Q: What surface does this nanobody cover on its target, a heme-binding protein from Sphingomonadaceae?

The target: MRLWSKALLGTILAMAADGATAQSPTPLPRNTTPPSPQNMPGDYFDIPQSAQLKVPLGPPASGRNSAPLSPPAPSISQKLAGLAAQTALASCAADGYAITVAVSDADGRIKAALAADGTRDNGLYMAMHKTLTVVGFHMSTLQLREKIEQDPSVLQQVKPNMSLLPGGMPIWKQGVLVGAIATSGASAYVEEKCAADGIASIIGQL

The starting binder: DVQLVESGGGLVQPGGSLRLSCAASESISDIYIMAWYRQGPGEQRELVAVILTSGRLYYADSVKGRFTISRDNAKNMVYLLMSNLRPEDTAVYYCNRDLVGPWGQGTQVTVSS

Folding the sequences together gives this model.
Amino acid sequence: MRLWSKALLGTILAMAADGATAQSPTPLPRNTTPPSPQNMPGDYFDIPQSAQLKVPLGPPASGRNSAPLSPPAPSISQKLAGLAAQTALASCAADGYAITVAVSDADGRIKAALAADGTRDNGLYMAMHKTLTVVGFHMSTLQLREKIEQDPSVLQQVKPNMSLLPGGMPIWKQGVLVGAIATSGASAYVEEKCAADGIASIIGQL
Amino acid sequence: DVQLVESGGGLVQPGGSLRLSCAASESISDIYIMAWYRQGPGEQRELVAVILTSGRLYYADSVKGRFTISRDNAKNMVYLLMSNLRPEDTAVYYCNRDLVGPWGQGTQVTVSS
Repeated sequence: MRLWSKALLGTILAMAADGATAQSPTPLPRNTTPPSPQNMPGDYFDIPQSAQLKVPLGPPASGRNSAPLSPPAPSISQKLAGLAAQTALASCAADGYAITVAVSDADGRIKAALAADGTRDNGLYMAMHKTLTVVGFHMSTLQLREKIEQDPSVLQQVKPNMSLLPGGMPIWKQGVLVGAIATSGASAYVEEKCAADGIASIIGQL
Repeated sequence: DVQLVESGGGLVQPGGSLRLSCAASESISDIYIMAWYRQGPGEQRELVAVILTSGRLYYADSVKGRFTISRDNAKNMVYLLMSNLRPEDTAVYYCNRDLVGPWGQGTQVTVSS
């Protein structure tokens, strides 16, 4: 059984129908613009404390680097997060798009982040905010959009810095959420395709 | 990205009204979510009102019944009509797309007798 439903493939095919033979021009990344007085440099990277990674302070409780660790909760490994991120980036590059990709574990900790040369200056910020949405709602950003359209009261559950832009997708292992991948810097259809290709590259190793 | 510029803030007495405007540099017809946020002194930014592409609406409980969000896709404008203003509505108001930064300067609303 494929990782993606016919609905995901149908969405990609429908979106790509206009460009099946004549490729869209490669979108150029926006040039970095100096922050205006309204956009202080911190605004691009202002992540609320509730969305920041929780990192233990200080050494492990045992104080030994070789001490056995407790088995981790089910979550994507750093190795597979890196492979998914690289595959998503390469997939978009093959279609002429310079993107940023972020992969988080199921707790929203970033495990890998890559930016292609020439990406926009807010690409990592946008990708990270899509992963926060995915891990918070256990669904793709596109699926969440559809849910909000049916019932706008769902917006009460959306935290600051959760993005509703398409391009964020959950990573499942046997029905358990183990992470999220998100891409930014292309159109919604391309972003989801690149993220999906990232997932596909690792699905057999989860 | 679409550039967004807020305007229409000012000093107003309690019980008064203001209309805030958000001018977009490009078409907003395909922008899924347009929103107003506000940030009071020393406070975190708070979601105030949302309008979806479909026309569906959301309001924070603190402003429901007093504030009205609307959009004019032909003019690339988003509005916030604020009625029956209270001192606790004093804040910088920000227009935003898709609920994430970057943020503009906003427009100051001050409700004071």

A: It covers a patch of helices and loops, where the target's nonpolar Met126, Leu155, Leu164 and Leu165 lie alongside charged Arg145 and Glu149. All structures and outcomes here are computed predictions, not measurements. Numbering is sequential along each chain, without an antibody scheme.

Q: The first round changes binder serine 54 to aspartate and tyrosine 58 to aspartate. The serine hydrogen-bonds to target Glu149; the tyrosine touches Leu155 and Gln156. Harmful or helpful?

A: Very harmful, by prediction. No reliable placement emerges, perhaps because the new acids repel target Glu149.

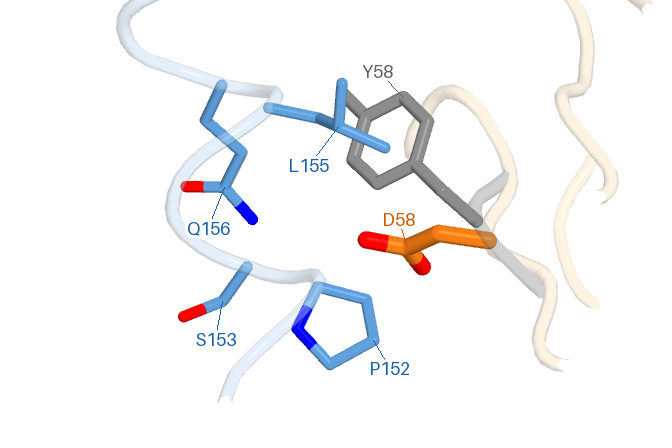
Tyrosine 58 to aspartate, overlaid on the earlier pose, with the old side chain gray, the new orange, and target residues including Leu155 and Gln156 blue. Each close-up shows one of several predicted models, with close polar atoms joined by dashes; only those that persist from model to model count as bonds in the text.

Q: Next come tyrosine 32 to histidine and aspartate 98 to tyrosine. The originals touch target Arg145, with a backbone hydrogen bond, and Leu165, respectively. True or false: binding stays about equal?

A: False; predicted binding is far worse, with no dependable contacts to explain why.

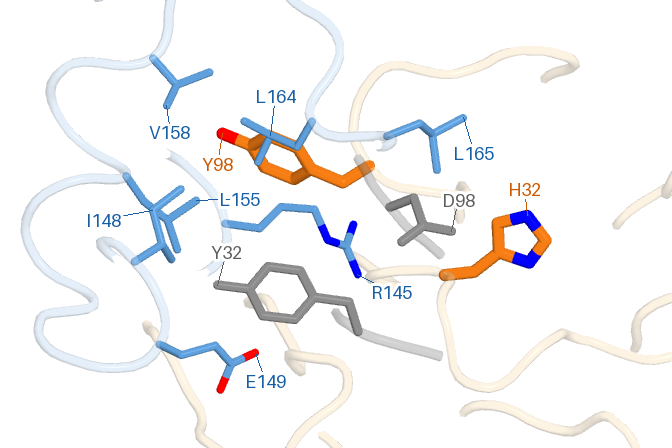
Aspartate 98 to tyrosine and tyrosine 32 to histidine, with target Arg145 and Leu165.

Q: Is the target held less tightly after tyrosine 32 to glutamate and tyrosine 58 to leucine, which replace the rings against its Arg145 and Leu155?

A: Yes, less tightly in the prediction. The placement is uncertain; both sites may prefer aromatic rings.

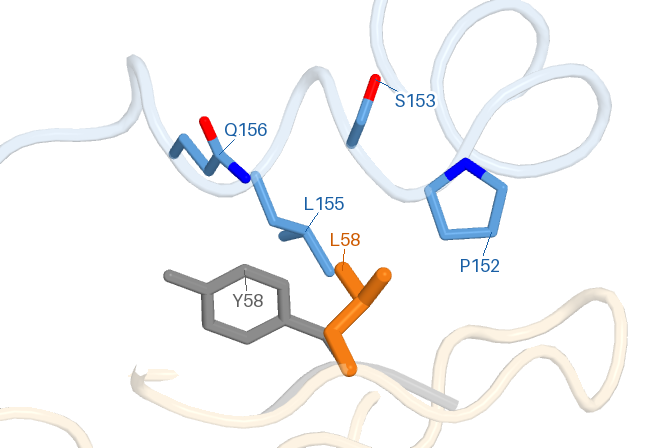
Tyrosine 58 to leucine, overlaid near target Leu155 and Gln156.

Q: Do tyrosine 32 to phenylalanine, beside target Arg145, and arginine 56 to lysine make a stronger binder? Binder Arg56 touches target Pro152 and hydrogen-bonds to Glu149's backbone.

A: Yes, it is predicted stronger and becomes the parent sequence, the base for further replacements. Binder Lys56 keeps those contacts, Phe32 rests on target Arg145 and Ile148, and a shift lets binder Asp98 form a salt bridge with Arg145. Added nonpolar contact may help, though neither replacement is isolated.

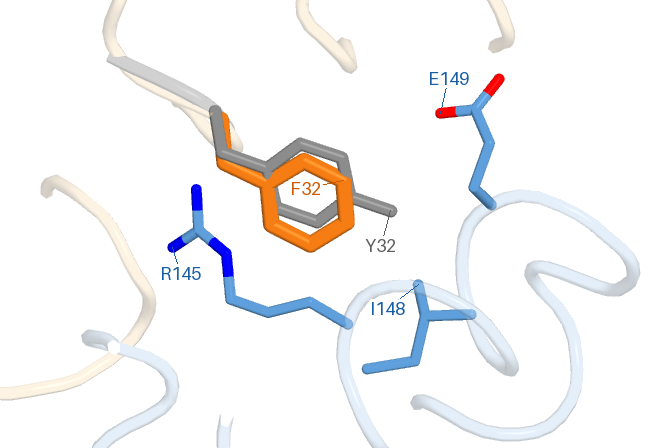
Tyrosine 32 to phenylalanine, overlaid near target Arg145 and Ile148.

Q: Do arginine 97 to phenylalanine and proline 102 to threonine hurt or help? The originals graze target Leu165 and Tyr125.

A: Neither; the prediction is roughly neutral, so the parent sequence stays. Neither newcomer makes lasting contact. The binder shifts, and nonpolar contacts gained elsewhere may offset the loss of its Asp98 salt bridge.

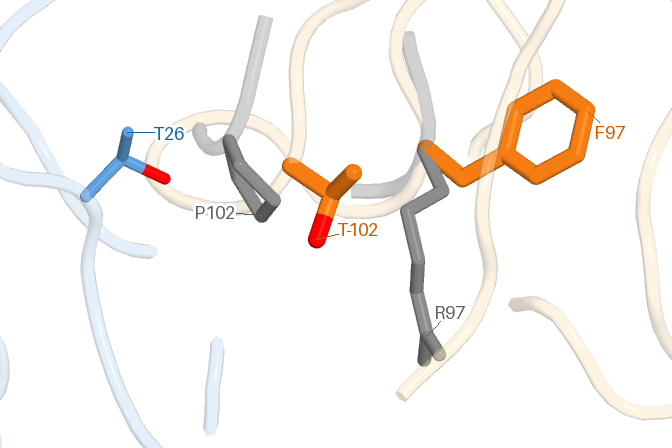
Proline 102 to threonine and arginine 97 to phenylalanine, with target Thr26.

Q: Consider isoleucine 33 to leucine, valine 50 to asparagine, serine 54 to asparagine and aspartate 98 to threonine. In order, the originals skim target Leu155 and Leu164, touch Leu155, bond to Glu149 and pair with Arg145. Is binding about equal?

A: No, it is computed to be far worse, without a credible arrangement. Losing the salt bridge or putting a polar group against target Leu155 could contribute.

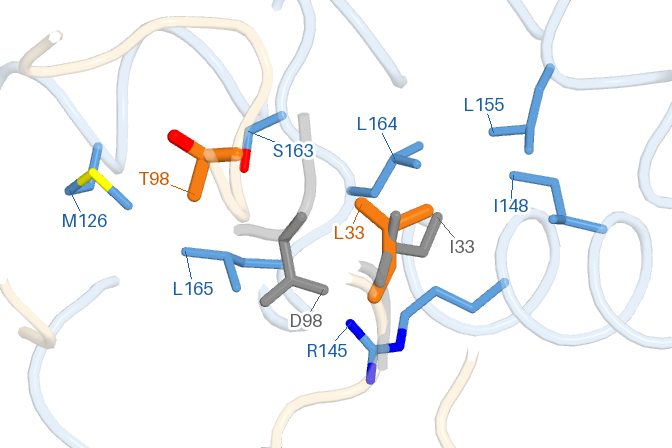
Aspartate 98 to threonine and isoleucine 33 to leucine, overlaid near target Arg145 and Leu155.

Q: Does the grip loosen with tyrosine 58 to glutamine, arginine 97 to tryptophan, aspartate 98 to methionine and valine 100 to methionine? The tyrosine covers target Pro152, Leu155 and Gln156, the middle pair borders Leu165, and the valine meets Met126 and Ser163.

A: Yes, the modelled grip loosens. Both methionines find contacts, but binder Gln58 misses target Leu155 and Gln156, and the salt bridge disappears, plausibly outweighing the gains.

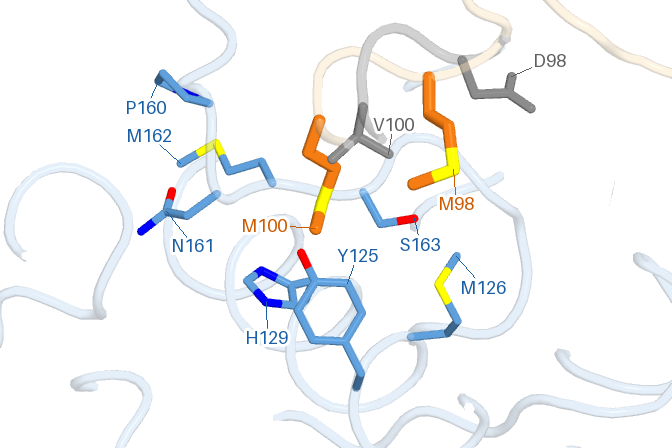
Valine 100 to methionine and aspartate 98 to methionine, with target Tyr125, Met126 and His129.

Q: Is binding stronger with leucine 52 to arginine and leucine 99 to tyrosine? The first leucine lies against target Ile148 and Glu149, the second against Leu164.

A: No, it is predicted much weaker. No trustworthy pose results; these larger, more polar side chains may fit poorly.

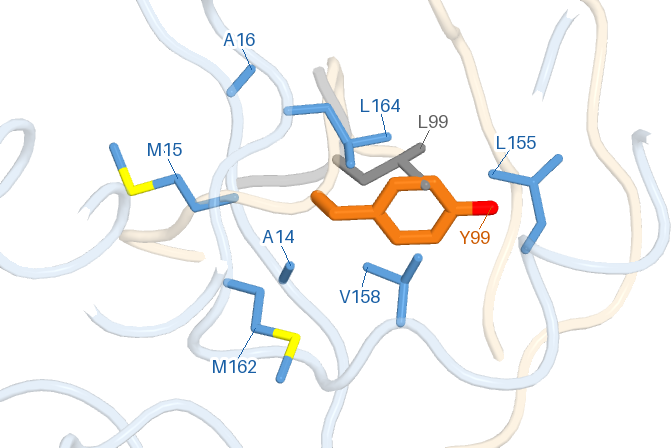
Leucine 99 to tyrosine, with target Val158, Met162 and Leu164.

Q: Are lysine 56 to glutamate and tyrosine 58 to aspartate harmful or helpful? Both originals touch target Pro152, and the lysine bonds to Glu149's backbone.

A: Very harmful in the model, leaving the placement unresolved. Again, negative charge near target Glu149 may be unwelcome.

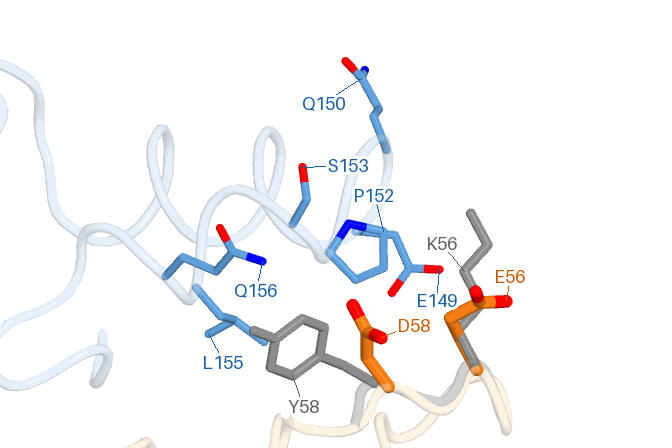
Tyrosine 58 to aspartate and lysine 56 to glutamate, overlaid near target Glu149 and Pro152.

Q: Take leucine 52 to tryptophan, serine 54 to methionine, aspartate 98 to serine and leucine 99 to tyrosine, where the originals meet target Ile148, Glu149, Arg145 and Leu164, respectively. True or false: this matches the parent sequence?

A: False; expected binding is far worse. With no convincing pose, crowding and lost polar bonds are only possible explanations.

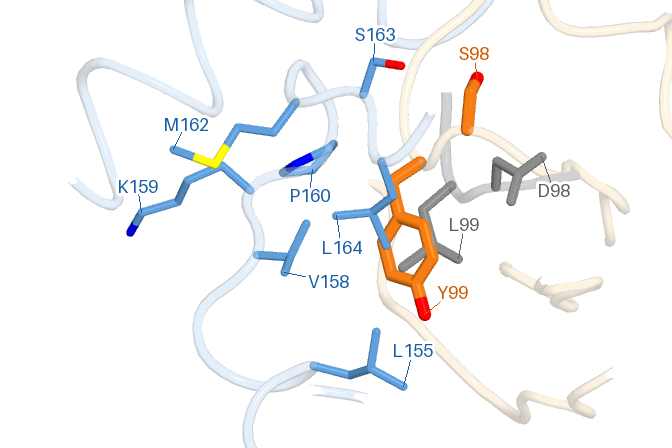
Leucine 99 to tyrosine and aspartate 98 to serine, overlaid near target Ser163 and Leu164.

Q: Is binding looser after lysine 56 to proline, arginine 97 to lysine, aspartate 98 to threonine and glycine 101 to serine? The first three border target Glu149, Leu165 and Arg145; the glycine's backbone hydrogen-bonds to Tyr125.

A: Yes, looser by prediction. The proline only brushes the target and the other three make no stable contact, so lost polar bonds probably matter.

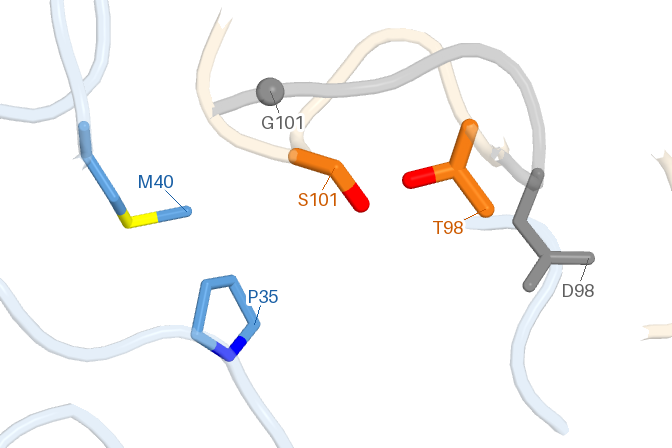
Aspartate 98 to threonine and glycine 101 to serine, with target Pro35 and Met40.

Q: Do isoleucine 33 to leucine, leucine 99 to asparagine, valine 100 to threonine and glycine 101 to asparagine strengthen binding? The originals sit by target Leu155, Leu164, Met126 and Tyr125, respectively.

A: Yes, predicted binding is much stronger, making this the parent sequence. Binder Leu33, Thr100 and Asn101 touch target Leu155, Leu165 and Tyr125. Binder Asn99 still meets target Leu164 and adds hydrogen bonds to the backbone of Lys159 and Met162. A leucine side chain cannot make these, which may explain part of the gain.

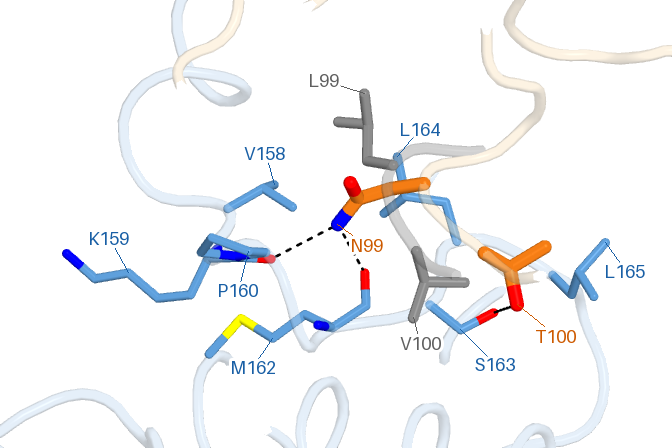
Leucine 99 to asparagine and valine 100 to threonine, with target Lys159, Met162 and Leu165.

Q: Do leucine 33 to lysine and tyrosine 58 to histidine help or harm? Both originals touch target Leu155, and the tyrosine now hydrogen-bonds to Gln156.

A: They harm the modelled complex greatly. Binder His58 loses both interactions, while Lys33 lies against target Leu155 and Leu164, probably a costly place for a charge.

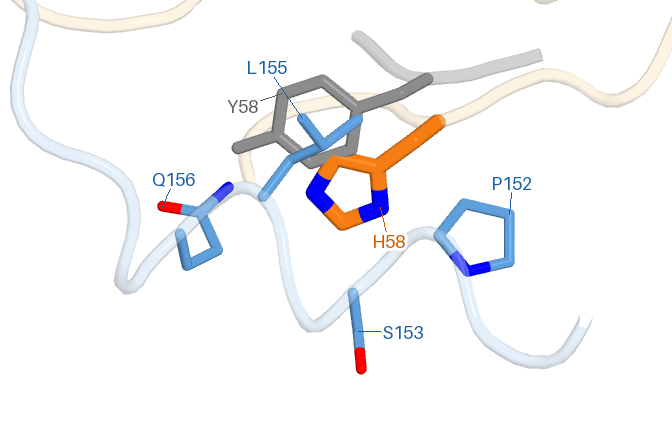
Tyrosine 58 to histidine, with target Pro152, Leu155 and Gln156.

Q: Next are tyrosine 58 to threonine, asparagine 99 to leucine, threonine 100 to valine and asparagine 101 to glycine. The originals engage the target's Pro152 to Gln156 stretch, loop backbone, Leu165 and Tyr125, respectively. About equal binding: true or false?

A: False; it is predicted far worse. Binder Thr58 reaches only target Pro152, and binder Leu99 lacks the backbone bonds. Either loss could be responsible.

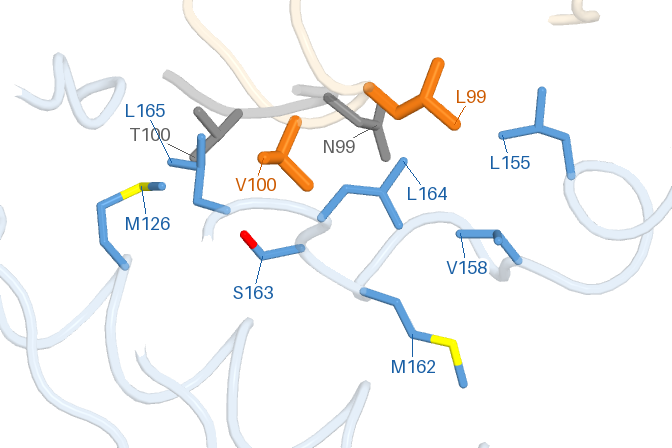
Asparagine 99 to leucine and threonine 100 to valine, with target Leu164 and Leu165.

Q: Is the target bound less tightly with just threonine 100 to valine and asparagine 101 to glycine, replacing the contacts with its Leu165 and Tyr125?

A: No, more tightly by prediction, and this becomes the parent sequence. Binder Val100 nestles among target Tyr125, Met126, His129 and Asn161 through Ser163, and binder Gly101 bonds through its backbone to Tyr125. Binder Asp98 trades its salt bridge for hydrogen bonds to target Ser163 and Leu164's backbone. The loop apparently seats better, which points to positions 58 and 99 for the previous round's loss.

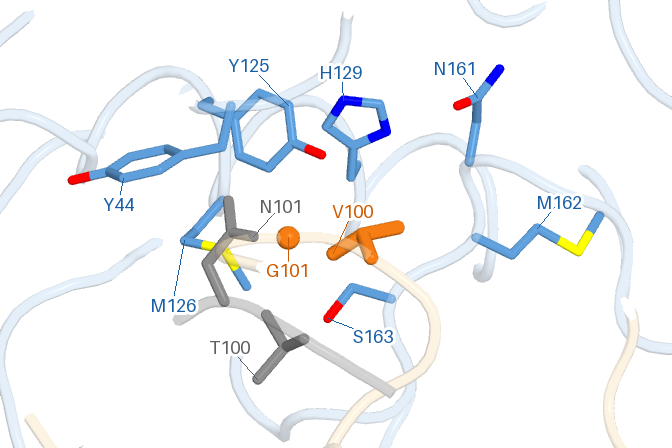
Threonine 100 to valine and asparagine 101 to glycine, with target Tyr125, Met126 and His129.

Q: Is the binder stronger with leucine 52 to isoleucine and aspartate 98 to phenylalanine? The leucine touches target Ile148 and Glu149; the aspartate engages Ser163 through Leu165.

A: No, it is computed to be weaker. The isoleucine meets target Ile148 and Pro152. The phenylalanine reaches Met126 but lacks the Ser163 hydrogen bond, possibly a poor trade.

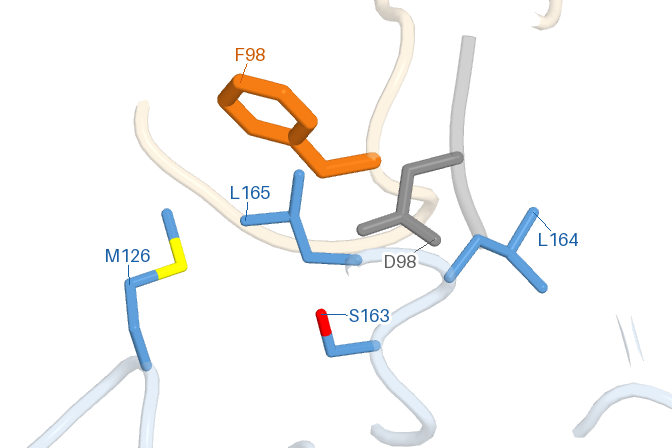
Aspartate 98 to phenylalanine, with target Met126 and Ser163.

Q: Are valine 100 to phenylalanine and proline 102 to serine harmful or helpful? The valine occupies the niche by target His129; the proline skims Asn122.

A: Harmful, the prediction says. The serine grazes target Tyr125, the phenylalanine touches only Met126 and Leu165, and binder Asp98 loses its hydrogen bonds. The ring may be too large for the niche.

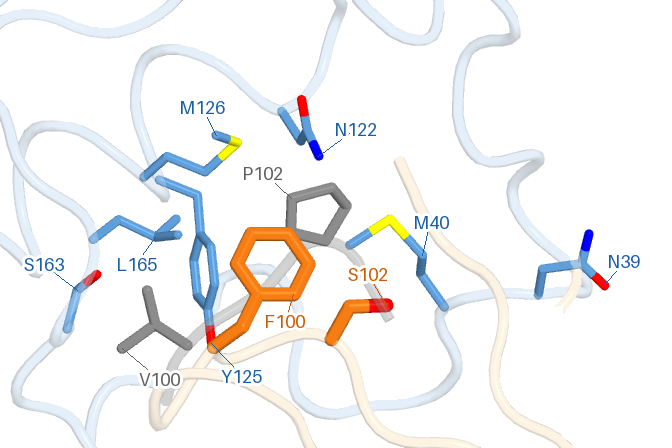
Valine 100 to phenylalanine and proline 102 to serine, with target Tyr125, Met126 and Leu165.

Q: Which design comes out best overall?

A: The one carrying Phe32, Leu33, Lys56 and Asn99, predicted to bind far better than the start: DVQLVESGGGLVQPGGSLRLSCAASESISDIFLMAWYRQGPGEQRELVAVILTSGKLYYADSVKGRFTISRDNAKNMVYLLMSNLRPEDTAVYYCNRDNVGPWGQGTQVTVSS

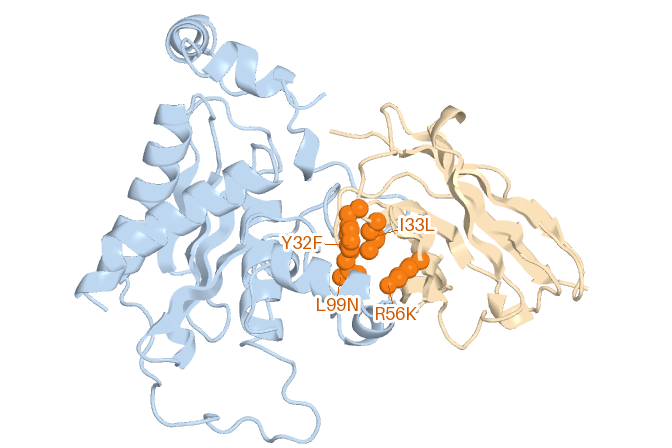
The whole final complex, with the target pale blue, the binder pale orange and side chains that differ from the start as orange spheres.

Q: What does this target want from a binder?

A: Along the target's stretch from Arg145 to Gln156, the predictions favor aromatic binder residues at 32 and 58, nonpolar ones at 33, 50 and 52, and hydrogen-bond donors at 54 and 56 for target Glu149. In the binder's CDR3 loop, they favor Asp98 and Asn99 bonding to the target's loop, compact Val100 in the niche, and Gly101 beside target Tyr125.

They disfavor acids at binder positions 54, 56 and 58, charge at 33, bulkier residues at 52, 99 and 100, and giving up Tyr58 or Asp98. Because every round combines replacements, each single-position preference remains an inference.